The target was a DUF2007 domain-containing protein from Planctomycetia.

Target sequence: MRVDICSREDMETQALLLQALAEIGAIPDQGAILDLPLGQGLHRFIAPDGMLTVFADAWGVDLEGPDDLVQRVQMAMAKA

Starting antibody Fv, numbered sequentially along each chain: VH: EVTLKESGPALVKPTQTLTLTCTFSGFSLSTDSIRFGWIRQPPGKALEWLANIQSDDDKDYNPSLKNRLTISKDTSKNQVVLTMTNMDPVDTATYYCARKVPGQGLVWGQGTMVTVSS VL: DIQMTQSPSSLSASVGDRVTITCLASEDINNLLAWYQQKPGKAPKLLIYAADTLESGVPSRFSGSGSGTDYTLTISSLQPEDFATYYCQQGYSPPLTFGGGTKVEIK

Predicted starting complex, target first:
Amino acid sequence: MRVDICSREDMETQALLLQALAEIGAIPDQGAILDLPLGQGLHRFIAPDGMLTVFADAWGVDLEGPDDLVQRVQMAMAKA
Amino acid sequence: EVTLKESGPALVKPTQTLTLTCTFSGFSLSTDSIRFGWIRQPPGKALEWLANIQSDDDKDYNPSLKNRLTISKDTSKNQVVLTMTNMDPVDTATYYCARKVPGQGLVWGQGTMVTVSS
Amino acid sequence: DIQMTQSPSSLSASVGDRVTITCLASEDINNLLAWYQQKPGKAPKLLIYAADTLESGVPSRFSGSGSGTDYTLTISSLQPEDFATYYCQQGYSPPLTFGGGTKVEIK
């Protein structure tokens, strides 16, 4: 499942995304420390039941991963 | 299934303004979060990026053409529009609209050939 | 602007050969690189995104590698349908520049 999250300069929505990832137990790969706005590149997150990738590119911020994990992130973001 | 179709004039005279329209089906600009771009390719030459527009109306332009380009969207018509002013024979190219798929690269329309000639 | 230097500009190879095409970015683009295949008279088709991720439906003989400024597209066993022009594109920052293209011809 792949979803559009926000524009590359929308720090508020990027913060909600990072908070939602933490709430579902998704941890930055290799212990990376992430600043806002997210640096351009691929940001991988490891959860107990799979991997999520956040793309920060010239087009904006996207989320890719297994359908159930992506849906859980979206639900966590909506509760915030 | 999402489809993209470019439309516009096949022939433009030098100094005229080119207006190209990309019409979408299989989604709605009024309800869907979608990102679009325009790319051109002169005959036998490389691809050149022109402009992007995002769902929140954020825009980027090729800086070498910035003063000549305007990109916009019309959500009521489900269209993205590119305007390019002061056309010249060197602007003869196939013009593509393209959609950014989240996490992926671009999905392209079929392209429309625009010839700039007296 | 980020310049994309693609090499070679053209090559000829036989069916079954291993083909390697390179793109050099003028700055670090953090794997935000796509590879496209374009056949004459057709729109480009996405092969690889995120430097190394194969698009759905693309044959496994295509692969991407690299990081930082240096990126490579490899065709492990060239097939007759692979004659085309190949382009890289960086997605890191506008302008979203393409490489100059590599024309692959089958002997």
């Amino acid at each position: 499942m792949r979803v559009d999250i926000c524009s590359r300069e929308d720090m508020e929505t990027q913060a909600l995304l990072l908070q939602a990832l933490a709430e579902i137990g998704a941890i930055p790969d290799q212990g990376a420390i992430l600043d806002l706005p997210l640096g351009q590149g691929l940001h991988r997150f490891i959860a107990p039941d799979g991997m999520l990738t956040v793309f920060a590119d010239a087009w904006g911020v996207d989320l890719e991963g297994p359908d159930d994990l992506v849906q859980r992130v979206q639900m966590a973001m909506a509760k915030a | 299934e999402v489809t993209l179709k470019e439309s516009g004039p096949a022939l433009v005279k030098p100094t005229q303004t080119l207006t190209l329209t990309c019409t979408f089906s299989g989604f709605s600009l009024s309800t869907d979060s979608i990102r679009f771009g325009w790319i051109r390719q002169p005959p036998g030459k490389a691809l050149e990026w022109l402009a992007n527009i995002q769902s929140d109306d954020d825009k980027d332009y090729n800086p070498s053409l910035k003063n000549r380009l305007t990109i916009s969207k019309d959500t009521s018509k489900n269209q993205v529009v590119l305007t390019m002013t002061n056309m010249d024979p060197v602007d003869t190219a196939t013009y593509y609209c393209a959609r950014k798929v989240p996490g992926q690269g671009l999905v392209w329309g079929q392209g429309t050939m625009v010839t700039v000639s007296s | 602007d980020i310049q994309m230097t693609q090499s070679p500009s053209s090559l000829s190879a036989s069916v079954g050969d291993r083909v390697t095409i390179t793109c050099l970015a003028s700055e670090d683009i953090n794997n935000l690189l796509a590879w496209y295949q374009q056949k004459p008279g057709k729109a480009p088709k996405l092969l690889i995104y995120a430097a190394d991720t194969l698009e759905s439906g693309v044959p496994s003989r295509f692969s991407g590698s690299g990081s930082g400024t240096d990126y490579t597209l490899t065709i492990s066993s060239l097939q007759p349908e692979d004659f085309a022009t190949y382009y890289c594109q960086q997605g890191y920052s506008p302008p979203l520049t393409f490489g100059g293209g590599t024309k692959v011809e089958i002997k």

All structures and binding effects described here were predicted by computation, not measured.

## Candidate 1: light-chain 49

Light-chain Y49->P ranked worse than the starting design, which served as the first template. This framework tyrosine had hydrogen-bonded to target E64, whereas proline only grazed target R2. Heavy-chain R35 also lost its bond to the target V61 backbone, and heavy-chain D60 its salt bridge to target R8.

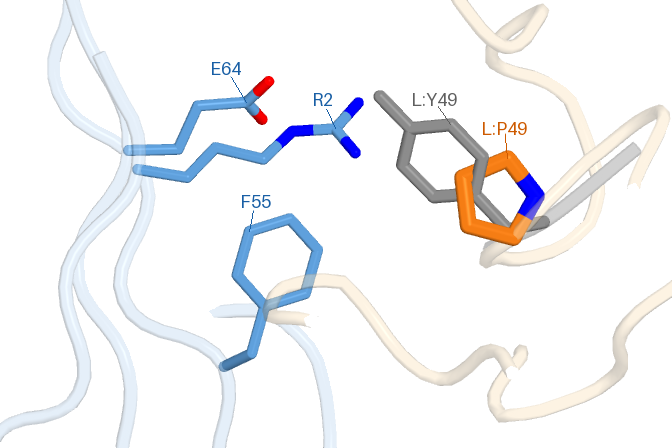
Light-chain Y49->P, with the old side chain gray, the new one orange, and target R2, F55 and E64 blue. These views use one predicted model apiece and draw its polar contacts as dashes; only those that persist from model to model count as bonds in the text.

## Candidate 2: heavy-chain 100

Heavy-chain K100->L scored far below the template. From CDR-H3, lysine had formed salt bridges with target D57 and D62 while lying against target W59. The variant could not be placed reliably, plausibly because leucine offered those aspartates no positive charge.

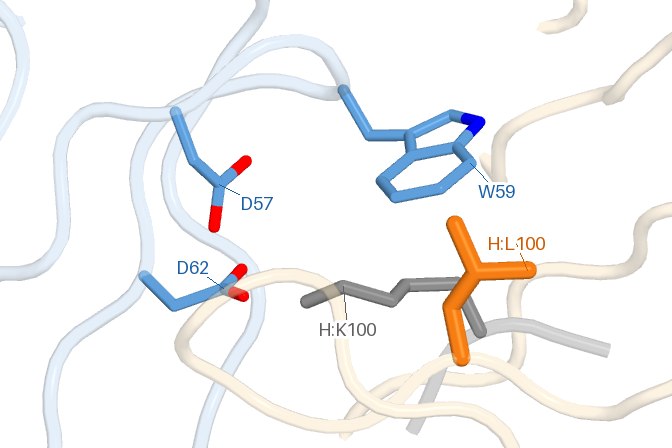
Heavy-chain K100->L beside target D57, W59 and D62.

## Candidate 3: heavy-chain 36, 56 and 100

Heavy-chain F36->V + D56->S + K100->Y ranked far worse, with no dependable binding geometry. Heavy-chain F36 and D56 had only brushed target W59 and S7, respectively, so losing the lysine's salt bridges was the likeliest cause, though this candidate did not isolate it.

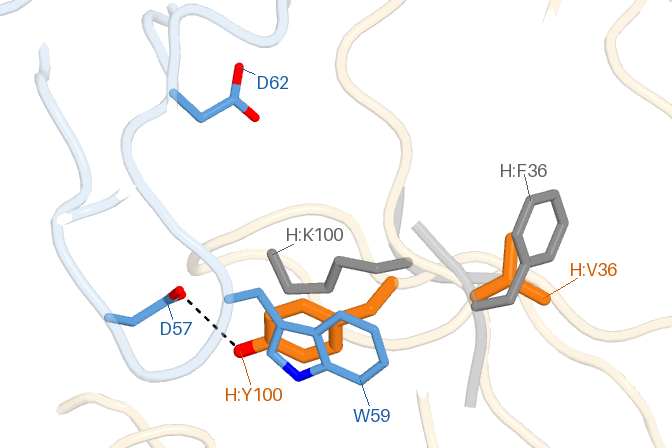
Heavy-chain F36->V + K100->Y with target D57, W59 and D62.

## Candidate 4: light-chain 49

With light-chain Y49->N, the design scored below the template. The hydrogen bond to target E64 disappeared, and no stable contact replaced it. Asparagine can form such bonds but was probably too short to reach.

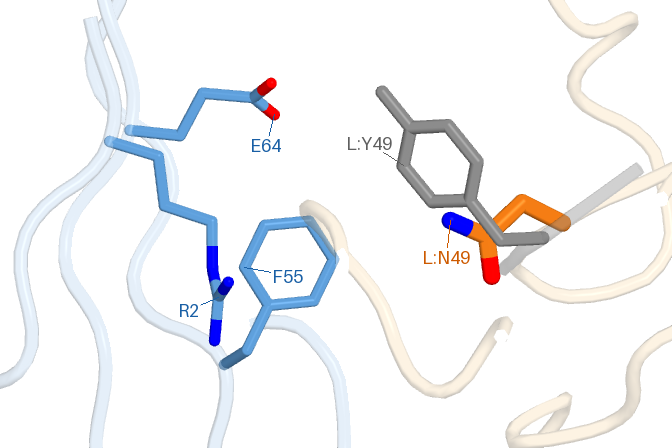
Light-chain Y49->N near target R2, F55 and E64.

## Candidate 5: heavy-chain 54

Heavy-chain Q54->M ranked better and became the template. Both side chains rested against target W59 from CDR-H2. The partner being unchanged, a reasonable inference is that flexible, nonpolar methionine suited the indole ring better than a polar amide did.

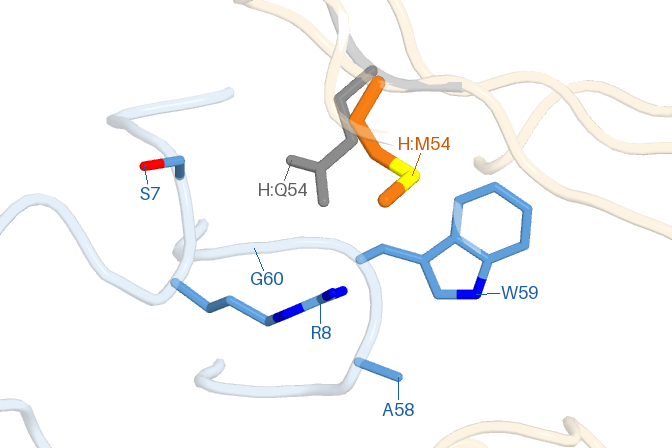
Heavy-chain Q54->M with target W59 and nearby S7, R8, A58 and G60.

## Candidate 6: heavy-chain 100

Alone, heavy-chain K100->Y scored far below the template, and no reliable complex emerged. As with leucine, a side chain capable of packing apparently could not substitute for lysine's charge beside target D57 and D62.

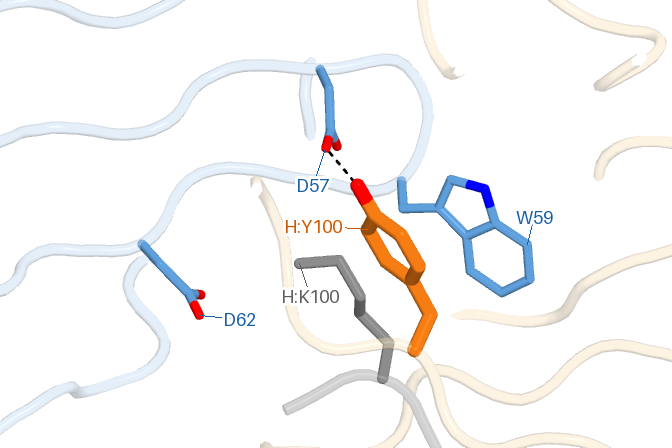
Heavy-chain K100->Y beside target D57, W59 and D62.

## Candidate 7: heavy-chain 55

Heavy-chain S55->R scored above the template and was carried forward. The CDR-H2 serine had made no lasting contact. Arginine reached target D4, forming a salt bridge and a hydrogen bond to its backbone, and lay against target C6 and S7. These gains seemingly outweighed the loss of the heavy-chain K100 bridge to target D62 and the heavy-chain Q104 bond to target R2.

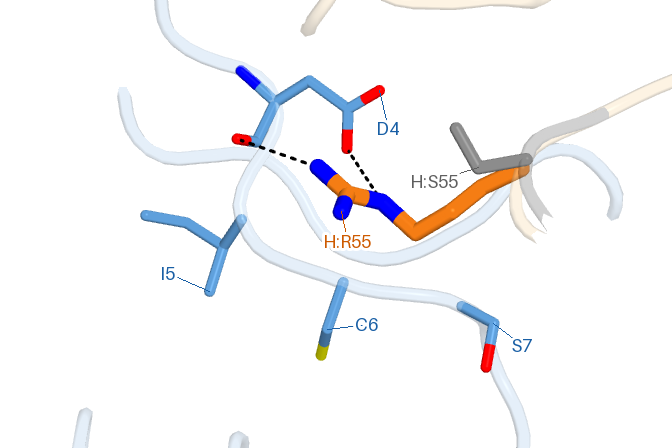
Heavy-chain S55->R along target D4, I5, C6 and S7.

## Candidate 8: heavy-chain 60

Heavy-chain D60->F ranked about level with the template and was not kept. Aspartate's salt bridge to target R8 vanished and phenylalanine found no steady partner, suggesting that this CDR-H2 bridge contributed little.

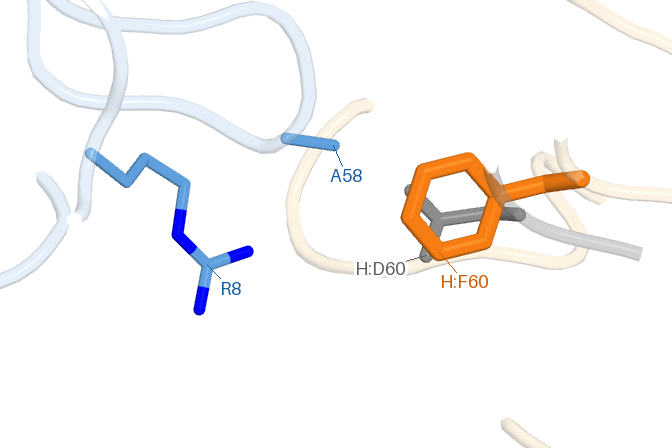
Heavy-chain D60->F near target R8 and A58.

## Candidate 9: heavy-chain 37 and 103, light-chain 96

Heavy-chain G37->V + heavy-chain G103->L + light-chain L96->F ranked far worse. Previously, heavy-chain G37 had skimmed target W59, the heavy-chain G103 backbone had bonded to target D62, and light-chain L96 had pressed against target A58 and W59. Every replacement added bulk, so crowding was plausible, but the placement was too uncertain to single one out.

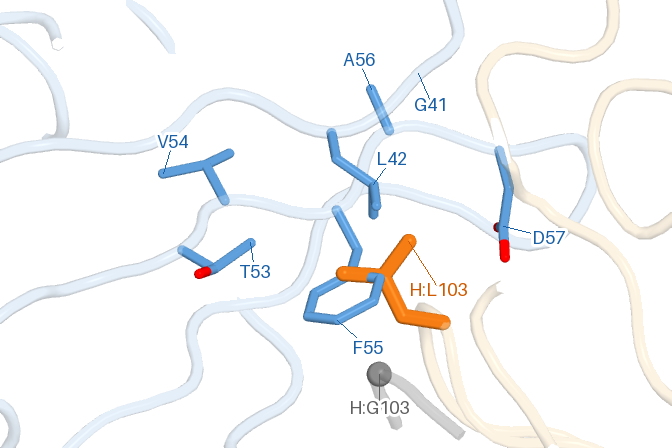
Heavy-chain G103->L, laid onto the earlier design's pose, near target L42, T53, F55 and D57.

## Candidate 10: light-chain 30, 53 and 93

Light-chain N30->A + T53->R + S93->D ranked better, and all three entered the template. In CDR-L1, alanine gave up a hydrogen bond to the target Q40 backbone. In CDR-L2, where threonine had lacked a stable partner, arginine formed a salt bridge with target E64 and both hydrogen-bonded and packed against target T53, despite the like charge of target R44 nearby. In CDR-L3, aspartate exchanged serine's faint contact with target A58 for a salt bridge to target R8.

Meanwhile, heavy-chain D60 lost its bridge to that arginine, and heavy-chain S33 its packing against target D4. The new charge pairs may explain the gain, but no single replacement could be credited.

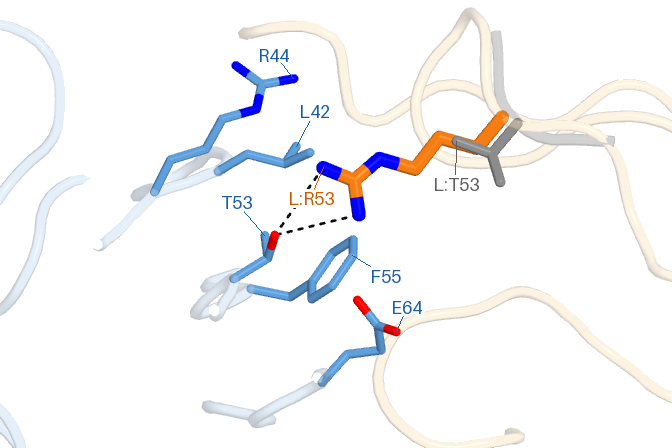
Light-chain T53->R among target L42, R44, T53, F55 and E64.

## Candidate 11: light-chain 93

Light-chain D93->E left the ranking essentially unchanged, so aspartate stayed. Glutamate lost the salt bridge to target R8 and only grazed target A58, again suggesting that pairing with that arginine was dispensable.

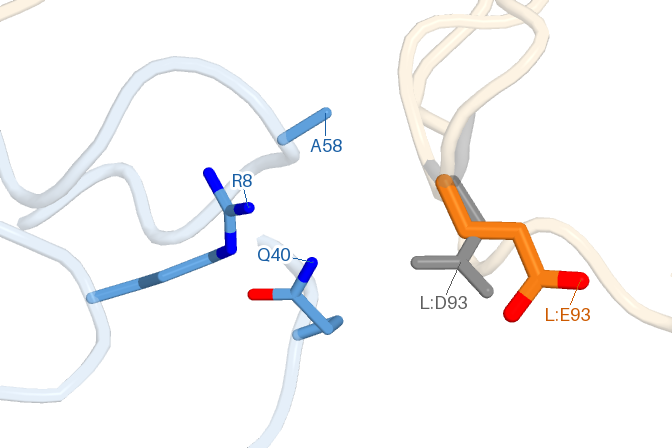
Light-chain D93->E near target R8, Q40 and A58.

## Candidate 12: heavy-chain 55, 102 and 103

Heavy-chain R55->H + P102->Y + G103->F scored below the template. Histidine lost arginine's hold on target D4, I5 and C6. Tyrosine kept proline's packing against target R2, V3 and D4, but not D62. Phenylalanine added packing against target R2, F55, D62 and E64, while glycine's backbone bond to target R2 disappeared. Contacts shifted elsewhere too, and the cost could not be apportioned.

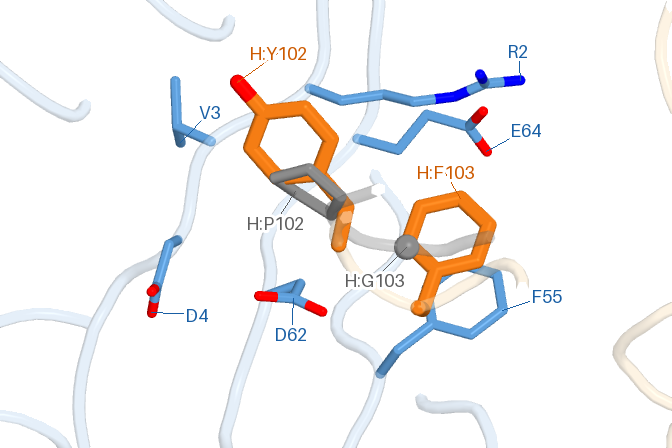
Heavy-chain P102->Y + G103->F with target R2, V3, D4, F55, D62 and E64.

## Candidate 13: heavy-chain 33

Heavy-chain S33->D ranked about the same and was not adopted. The CDR-H1 serine had scarcely touched target D4, and aspartate put a like charge beside it. New hydrogen bonds, from heavy-chain R55 to the target D4 backbone and light-chain Y49 to target E64, may have offset the repulsion.

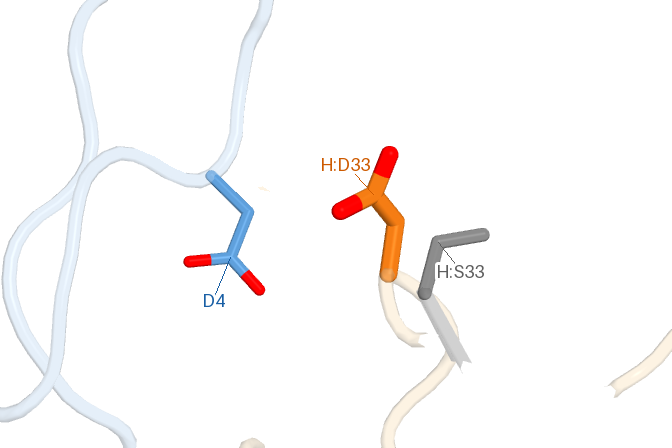
Heavy-chain S33->D beside target D4.

## Candidate 14: heavy-chain 103

By itself, heavy-chain G103->F ranked worse. Phenylalanine lay against target R2, T53, F55, D62 and E64, and its backbone still bonded to D62 but no longer to R2. Neighbouring heavy-chain P102 lost packing against target R2 and D4, and heavy-chain R55 its bond to target I5. The ring probably gained its contacts by displacing a well-seated loop.

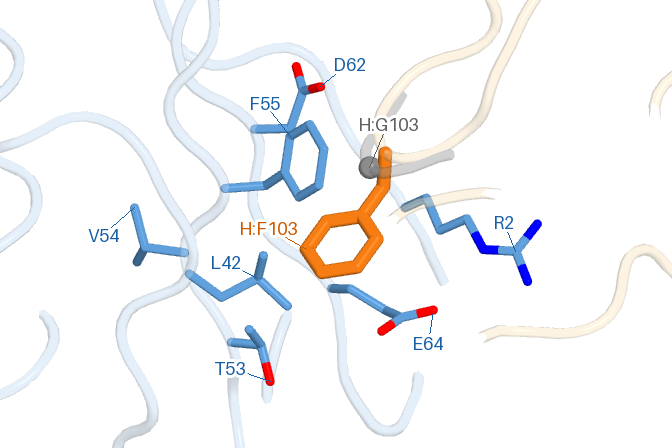
Heavy-chain G103->F among target R2, T53, F55, D62 and E64.

## Candidate 15: heavy-chain 36 and 106, light-chain 49

Heavy-chain F36->N + heavy-chain L106->A + light-chain Y49->L scored far below the template. Heavy-chain position 36 remained at the fringe of target W59, while alanine at 106 lost leucine's packing against that ring. Light-chain Y49, which in this template bonded to target R2 and rested against target F55, gave way to a leucine that merely packed against R2. Either loss could have mattered, as could disturbance of the antibody's own packing by asparagine.

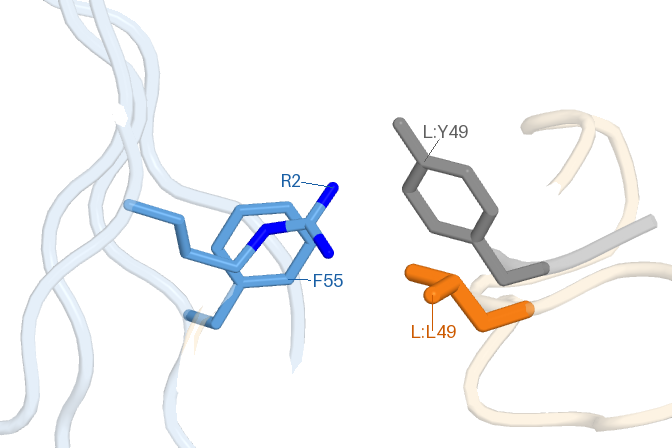
Light-chain Y49->L near target R2 and F55.

## Candidate 16: heavy-chain 102, light-chain 50 and 94

Heavy-chain P102->S + light-chain A50->P + light-chain P94->L ranked worse. Serine retained contact with target R2, V3 and D62 but lost D4. Light-chain P50 added target F55 to alanine's contact with target L42, and light-chain L94 stayed against target A58. Light-chain R53 also lost its bond to target T53 and approached the like charge of target R2. These mixed changes identified no single cause.

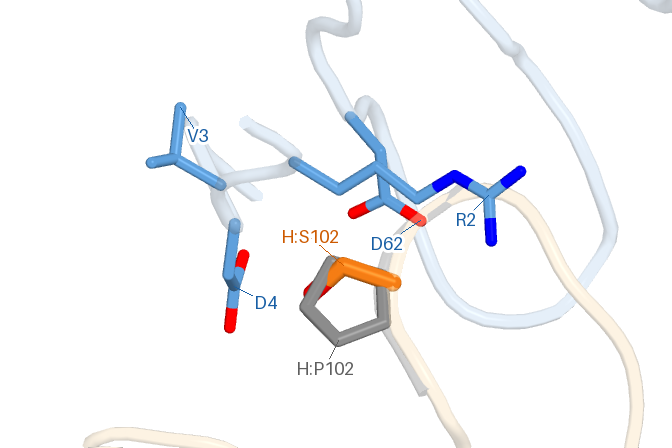
Heavy-chain P102->S with target R2, V3, D4 and D62.

## Candidate 17: heavy-chain 52

Heavy-chain N52->W scored below the template. Both residues packed against target W59, but with tryptophan, heavy-chain R55 lost its bond to the target I5 backbone and light-chain L96 its contact with target A58. The larger CDR-H2 side chain may have nudged these partners apart.

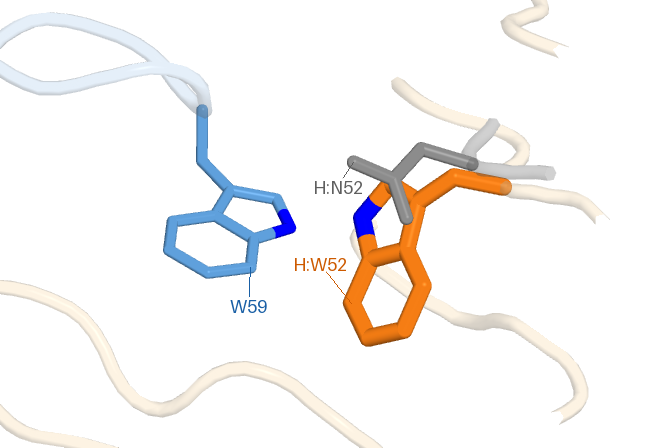
Heavy-chain N52->W beside target W59.

## Candidate 18: heavy-chain 55

The charge reversal heavy-chain R55->E ranked worse. Arginine's salt bridge to target D4, bond to the I5 backbone and packing against C6 gave way to glancing contacts with target C6, S7 and W59. Contacts recovered elsewhere, including the heavy-chain K100 bridge to target D62, apparently did not compensate.

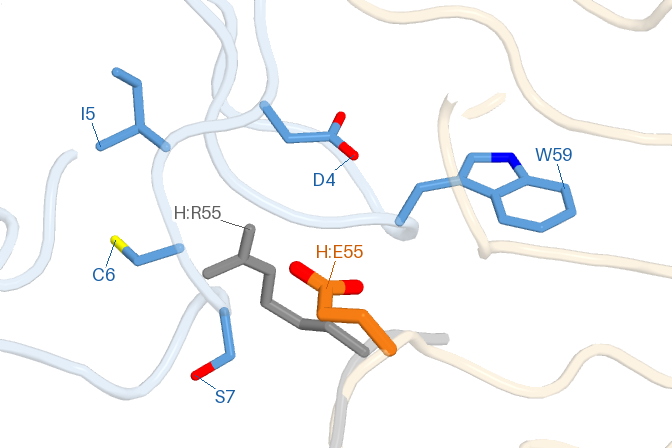
Heavy-chain R55->E near target D4, I5, C6, S7 and W59.

## The final design

Candidate 10 was the best design and ranked far better than the start, with a confidently predicted interface. It carried heavy-chain Q54->M + S55->R and light-chain N30->A + T53->R + S93->D.

Final sequence: VH: EVTLKESGPALVKPTQTLTLTCTFSGFSLSTDSIRFGWIRQPPGKALEWLANIMRDDDKDYNPSLKNRLTISKDTSKNQVVLTMTNMDPVDTATYYCARKVPGQGLVWGQGTMVTVSS VL: DIQMTQSPSSLSASVGDRVTITCLASEDIANLLAWYQQKPGKAPKLLIYAADRLESGVPSRFSGSGSGTDYTLTISSLQPEDFATYYCQQGYDPPLTFGGGTKVEIK

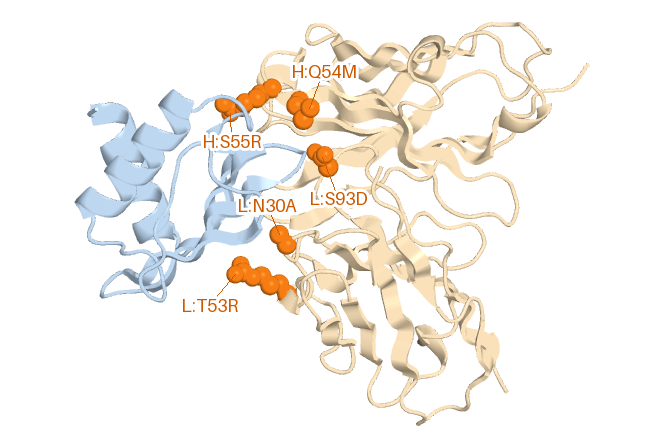
The final complex, with the target pale blue, the binder pale orange and side chains that differ from the start as orange spheres.

## What the predictions favored

The predictions favored positive side chains facing the target's acidic strands: heavy-chain K100 at target D57 and heavy-chain R55 at target D4. Heavy-chain R35, paired with target D4 and D62, and light-chain R53, paired with target E64, fitted this pattern, although neither was tested alone.

Around target W59, they favored nonpolar methionine at heavy-chain 54, alongside a compact heavy-chain N52 and the leucines at heavy-chain 106 and light-chain 96. Heavy-chain P102 and G103 held CDR-H3 close to target R2 and D62, and light-chain 49 did best as tyrosine, which offered both reach and hydrogen bonding.

The changes to avoid were removing the charge at heavy-chain 100, reversing it at heavy-chain 55, shortening light-chain Y49, and placing large rings at heavy-chain 52 or 103. Salt bridges to target R8 appeared optional, and extra packing did not improve predicted binding when it disturbed existing contacts.